A nanobody against sperm whale Rap1 GTPase-GDP dissociation stimulator 1-like protein

Target sequence: MLSAGVTEAVLKFLKSEMPPVQFKLLGTLRMLIDAQAEAAEQLGTNVKLVERLVEWCEAKDHAGVMGESNRLLSALIRHSKSKVSPGGNRSFIYEID

Starting nanobody: QVQLQESGGGLVQAGGSLRLSCAASGSISSLLYVGWYRQAPGKEREQVAGIFRNGLRNYADSVKGRFTISRDNDTVYLQMNSLKPEDTAVYYCAALKSSNYSSPDDYDYWGQGTQVTVSS

Backbone model:
Amino acid sequence: MLSAGVTEAVLKFLKSEMPPVQFKLLGTLRMLIDAQAEAAEQLGTNVKLVERLVEWCEAKDHAGVMGESNRLLSALIRHSKSKVSPGGNRSFIYEID
Amino acid sequence: QVQLQESGGGLVQAGGSLRLSCAASGSISSLLYVGWYRQAPGKEREQVAGIFRNGLRNYADSVKGRFTISRDNDTVYLQMNSLKPEDTAVYYCAALKSSNYSSPDDYDYWGQGTQVTVSS
């Protein structure tokens, strides 16, 4: 389970318009997901994170950010489909039509 | 400034259906995300479903398979089937128009809410 401090830090970096910061954030989130299965579930409930990833997936002027964003978003979507979490804080199921 | 107006709430028996609408002043397509939240008496407000500008959709586990979110240019819809008494709540539409990352639940616009009551 992610601590409140990690969540706050993520939100702070989501504001950045600087590609090196965005890229570092994406790498950090990818490592968190690889290390902790429940991290993907918690991050997927953060709608602003997911919205920012959607935006960055369309950032054609920075292939590194676009590519890492697409990989991270895909991982969150796959995780949402393969697990169901008991009650508590919400887990989301993602769909594309 | 965007204004959101919910409609479609009401009283329905368990197993029934309702369709909620969220109309925005201006185009829904200019919004980054439109979501439905609900709050029952004595409980914290919770996310129900939402739709991103690119068409990606998300649903809470408790409503997946029963609720369907969709949109047209002017309106976001929440089709609610197989309603249960536990779905009784005030349903709010919320929208994100600009990047505001202060809090996961801090949206730019909120509607006034529409009551959904499911009797057993």

The target comes from Rap1 GTPase-GDP dissociation stimulator 1-like isoform X1 of Physeter macrocephalus. Its site combines a helical face, where V47, V50 and V54 lie among the charged K48, E51, R52 and E55, with a strand running from F92 to E95. The nanobody's CDR2 loop forms backbone hydrogen bonds with that strand and rests side chains on the helices, while CDR3 gathers around target K48. Numbering is sequential along each chain and follows no antibody scheme.

All structures and binding changes here are computed predictions, not measurements. Each variant makes one or more swaps in the running best, initially the starting nanobody.

S102D + Y107S changes two CDR3 residues at the fringe of the interface: S102 grazes target K15 and K48, and Y107 grazes target V47. The result is a large predicted loss. The model cannot place the variant with confidence, and such light contacts do not explain why.

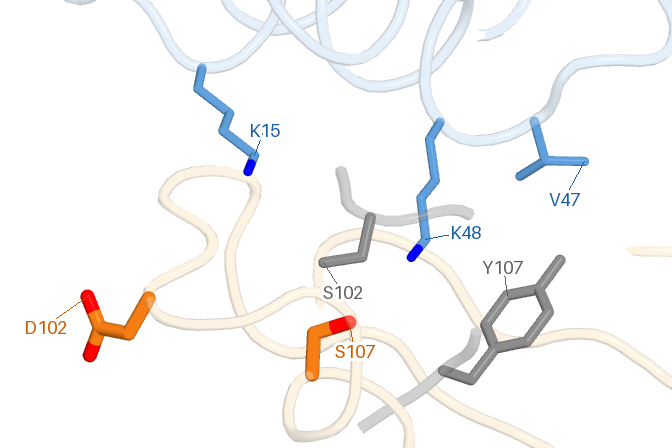
S102D + Y107S laid onto the earlier pose, with old side chains in gray, new ones in orange and target K15, V47 and K48 in blue. Each close-up shows one of several predicted models, with close polar atoms joined by dashes; a bond that most other predictions lack is treated as absent in the text.

F52N puts a small amide in place of a CDR2 ring that lies against target V47, V50, E51 and Y94. Predicted affinity decreases sharply, and no reliable pose emerges. Asparagine is probably too short and polar to cover this largely hydrophobic patch.

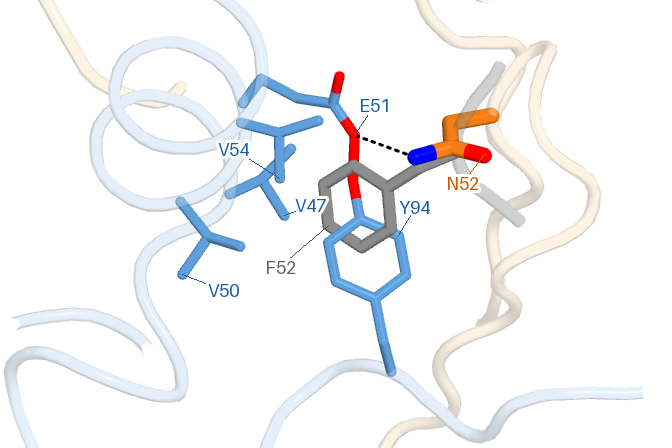
F52N with target V47, V50, E51, V54 and Y94.

N100V + D106E alters two CDR3 residues that each have a backbone hydrogen bond with target K48. The prediction is essentially unchanged, and the starting design is kept. Binder E106 retains its bond, while V100 only brushes target R52, suggesting that neither original side chain is essential.

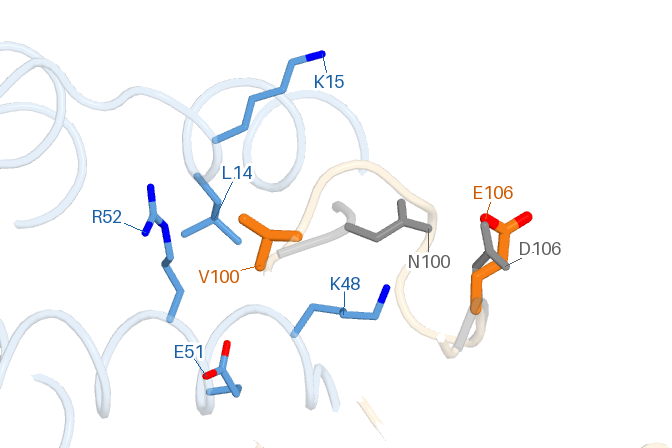
N100V + D106E near target K48, E51 and R52.

F52M + Y101W replaces the CDR2 ring on the hydrophobic patch along with a CDR3 tyrosine, which touches target L14, K15, K48 and R52 and hydrogen-bonds to E51. By the model, this variant is far less likely to bind. It has no dependable pose. Flexible methionine and bulky tryptophan could each spoil the fit, but their effects cannot be separated.

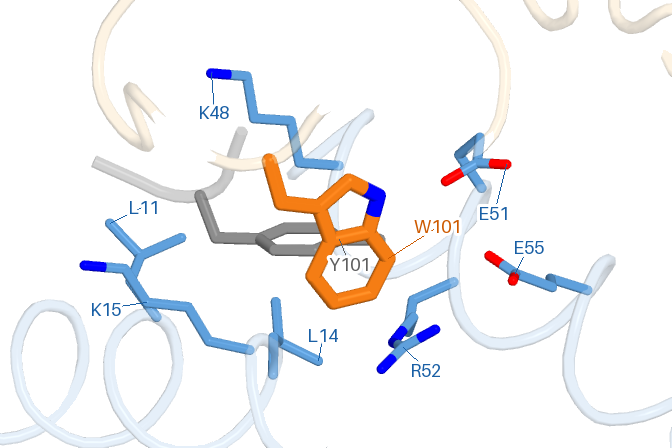
Y101W laid onto the earlier pose, near target L14, K15, K48, E51 and R52.

S103R places a long, positive side chain in CDR3, where serine has a backbone hydrogen bond with target K48. It comes out ahead in the prediction and becomes the running best. Arginine keeps that bond and adds no contact of its own. Elsewhere, binder L32 gains target V54 and E55, binder F52 trades target V47 and Y94 for V54, and binder Y33 leaves V47. The benefit may therefore be indirect, through a shift along the helix.

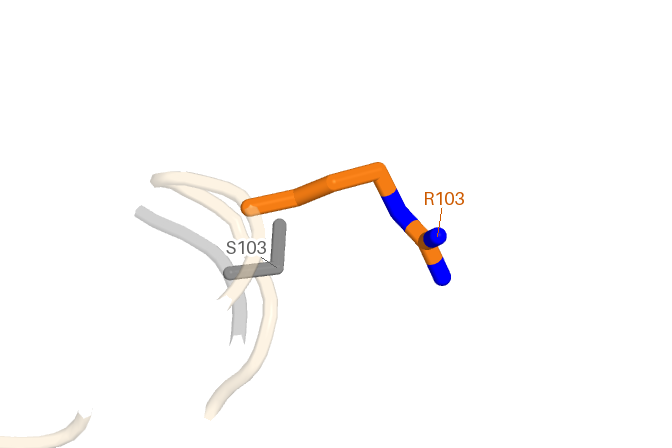
S103R with the old binder laid onto the new pose and no target residue close enough to draw.

Y101G + R103V removes the ring that now lies against target L14, K15 and R52 and hydrogen-bonds to R52, and replaces the arginine bonded to target K48. A large predicted loss follows. Binder G101 only skims target K15, and V103 has no steady partner. Losing the ring's broad surface is a likely cause, though the arginine is lost with it.

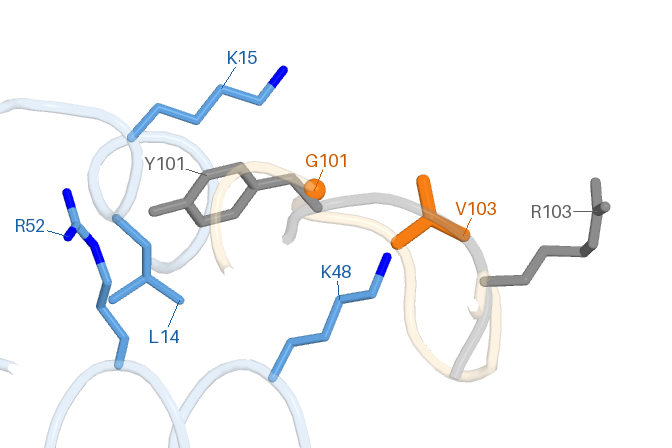
Y101G + R103V with target L14, K15, K48 and R52.

N58F + R103E enlarges a CDR2 residue resting on target Y94 and reverses the charge of the residue bonded to target K48. The variant is predicted to bind worse. Binder F58 touches both F92 and Y94 of the target, and E103 keeps the backbone bond, but the contacts with target V54 and E55 that arrived with arginine disappear. Undoing that shift may outweigh any added aromatic packing.

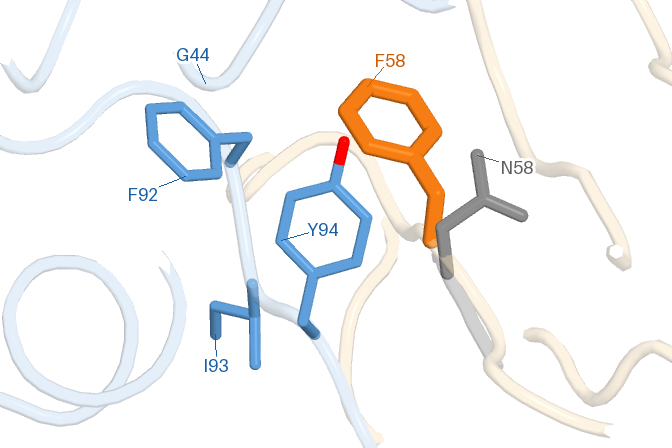
N58F beside target F92, I93 and Y94.

N54F + R57F brings two rings into CDR2. Binder N54 touches target V54, while R57 pairs its backbone with target E95 and forms a salt bridge with D97. Predicted affinity decreases greatly, leaving no convincing complex. The missing charge pair or crowding at position 54 could be responsible.

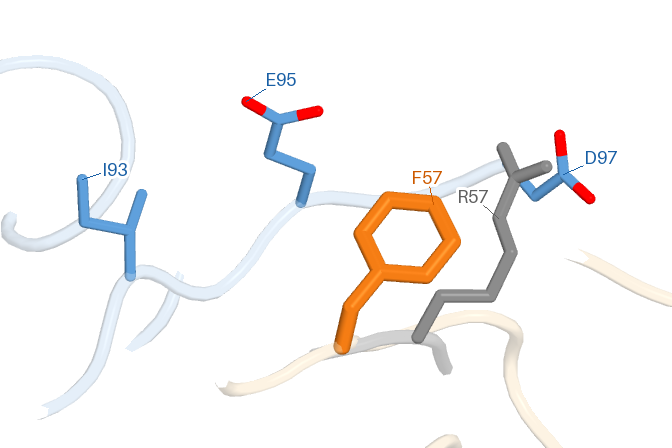
R57F with target I93, E95 and D97.

R57M + Y59A removes the same salt bridge and trims a CDR2 tyrosine that lies on target E95 and pairs its backbone with I93. This variant comes out behind in the prediction. Both backbone bonds move by one residue, binder M57 pairing with target Y94 and binder A59 with target F92, and the methionine leans on target Y94 and I96. The original side chains plausibly hold the strands in register.

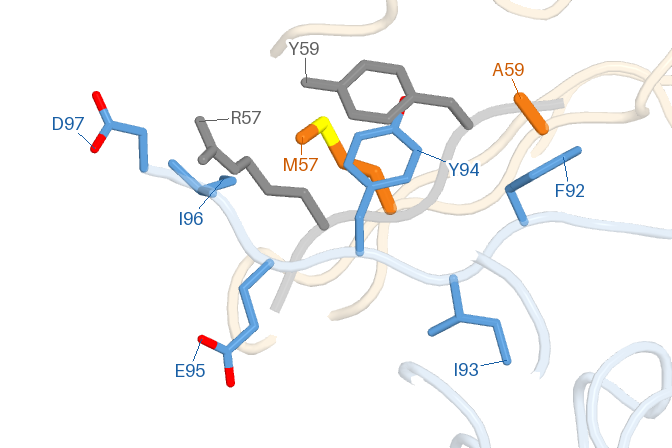
R57M + Y59A along target residues F92 to D97.

Y101L + R103E exchanges the tyrosine on target L14, K15 and R52 for leucine, and makes the residue bonded to target K48 acidic. The pair is predicted to bind much worse. Binder L101 reaches target L14 and K48 but loses R52, while E103 retains the backbone bond. The drop exceeds that of the other R103E variant, hinting that hydrophobic bulk alone cannot stand in for tyrosine.

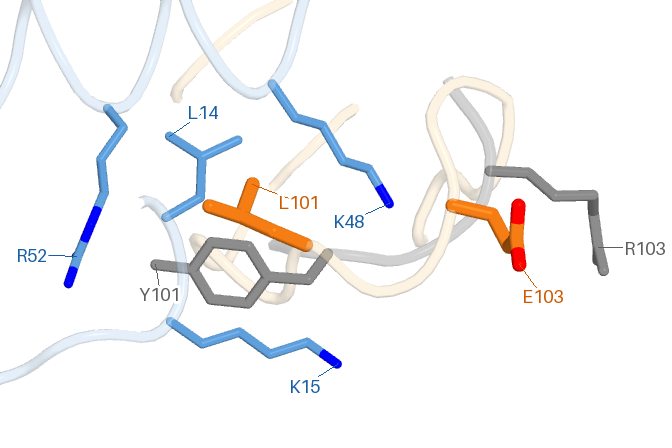
Y101L + R103E near target L14, K15, K48 and R52.

L56R introduces a charge where a CDR2 leucine nestles against target L73, I77 and Y94. The predicted loss is large, and the model settles on no trustworthy pose. These nonpolar and aromatic neighbors probably offer too little to repay stripping water from arginine.

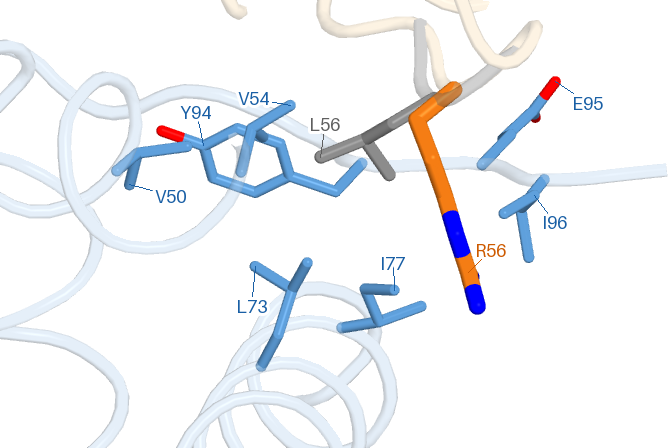
L56R laid onto the earlier pose, among target L73, I77, Y94 and I96.

S102V puts a branched side chain on a CDR3 residue that only grazes target K48. It falls far behind in the prediction. Valine scarcely reaches target K15, while binder L32 loses target V54 and binder L56 loses target L73. Its own contacts explain little, but branching close to the backbone may restrict the shape of the loop.

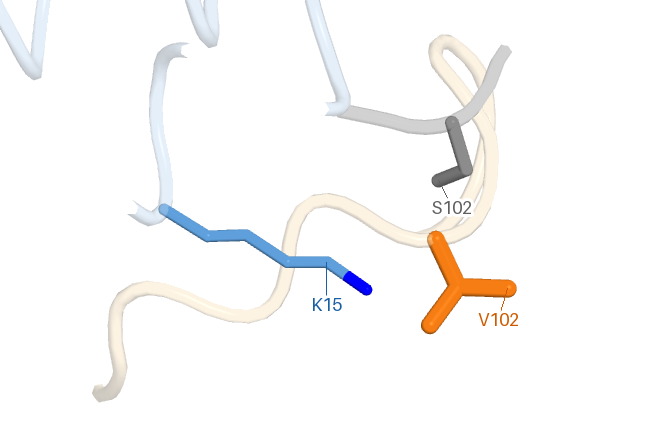
S102V near target K15, with the old binder laid onto the new pose.

F52Y + P104L adds a hydroxyl to the ring on target V50, E51 and V54, and replaces a CDR3 proline touching target V47. Predicted affinity decreases steeply. Yet binder Y52 keeps its neighbors and adds target V47 and Y94, while binder L104 meets target L11 and N46. Burying a hydroxyl or loosening the loop could carry a cost that the contacts do not show.

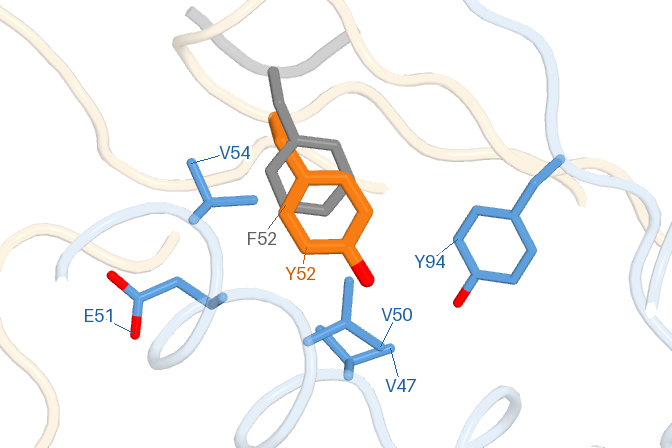
F52Y with target V47, V50, E51, V54 and Y94.

L96D + S102G places an acid where a CDR3 leucine touches target E51, and removes the serine side chain close to target K48. The outcome is a predicted gain, and both swaps join the running best. Binder D96 forms a salt bridge with target K48, though it also sits near the like charge of E51, and G102 remains at the fringe. The new charge pair may outweigh that repulsion, and glycine may ease the turn of the loop, but neither swap is tested alone.

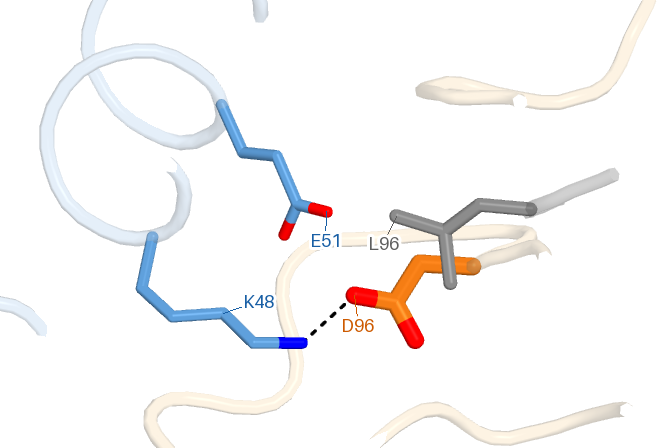
L96D with target K48 and E51.

Y33L shrinks a CDR1 residue that now rests on target V47 and E51. Predicted binding stays about level, so the swap is not kept. Leucine holds only the contact with E51, which suggests that the ring is dispensable.

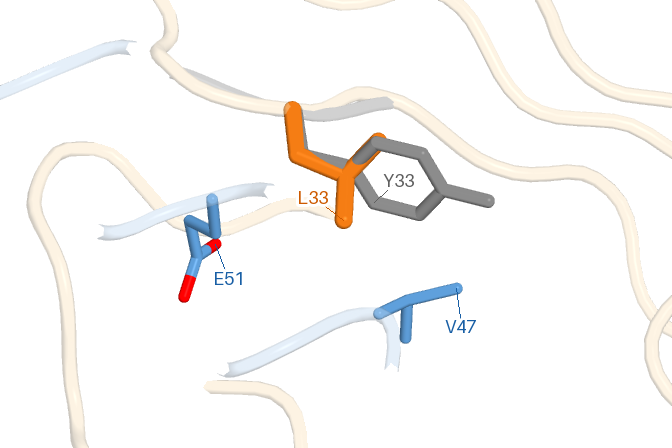
Y33L beside target V47 and E51.

Y33L + Y107A repeats that swap beside target V47 and E51 and also trims a CDR3 tyrosine now lying against target K48. The variant is predicted to bind better and becomes the running best. Binder L33 again touches target E51, and A107 hardly reaches K48. Farther off, binder E44 gains a salt bridge with target R90 and binder S99 a hydrogen bond with target E55, while binder K64 loses its bridge with target E95. Since Y33L alone is neutral, the gain points to Y107A, at least alongside L33. Less bulk may let the nanobody settle differently.

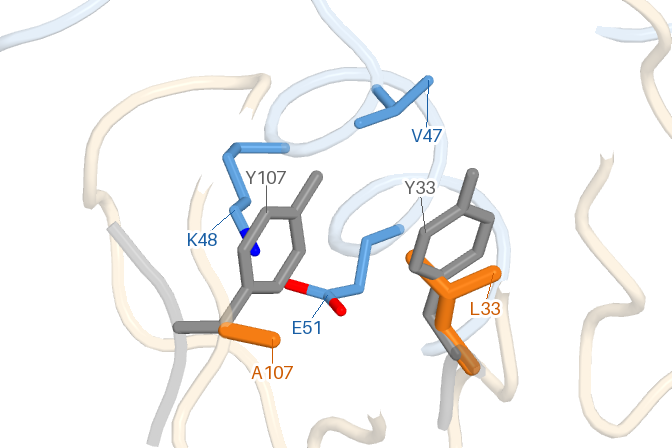
Y33L + Y107A with target V47, K48 and E51.

The best design overall carries Y33L + L96D + S102G + S103R + Y107A. It is predicted to bind far better than the starting nanobody, and its interface is modelled with confidence.

Final nanobody: QVQLQESGGGLVQAGGSLRLSCAASGSISSLLLVGWYRQAPGKEREQVAGIFRNGLRNYADSVKGRFTISRDNDTVYLQMNSLKPEDTAVYYCAADKSSNYGRPDDADYWGQGTQVTVSS

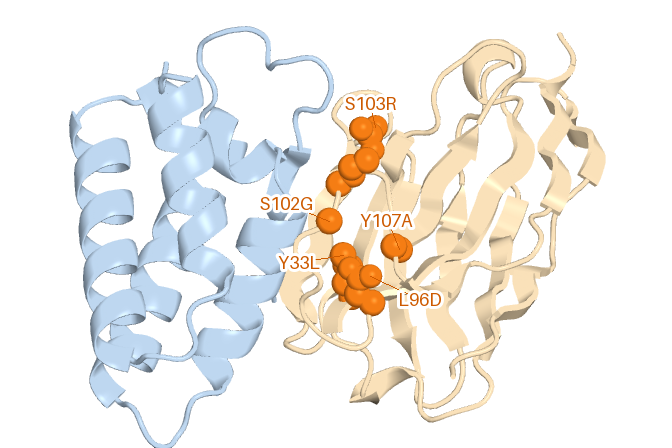
The whole final complex, with the target in pale blue, the binder in pale orange and side chains that differ from the start as orange spheres.

The predictions favor a binder that holds both the helical face and the strand of this target. In CDR2, that means phenylalanine at 52 against target V50, V54 and Y94, and a nonpolar leucine at 56 against target I77, Y94 and I96. Binder R57 and Y59 pair with the strand, the arginine also meeting target D97. In CDR3, tyrosine at 101 covers target L14, K15 and R52, although the evidence for positions 57, 59 and 101 comes only from paired swaps.

Around these anchors, the model prefers arginine at 103, a small alanine at 107 alongside L33, and aspartate at 96 facing target K48 together with glycine at 102. Positions 33, 100 and 106 tolerate the swaps tried. It disfavors a small polar residue at 52, a positive charge at 56 and valine at 102, and every variant lacking F52, R57 or Y101 comes out behind. CDR3 positions with little direct contact deserve as much care as the anchors, probably because they govern how the loop sits on the target.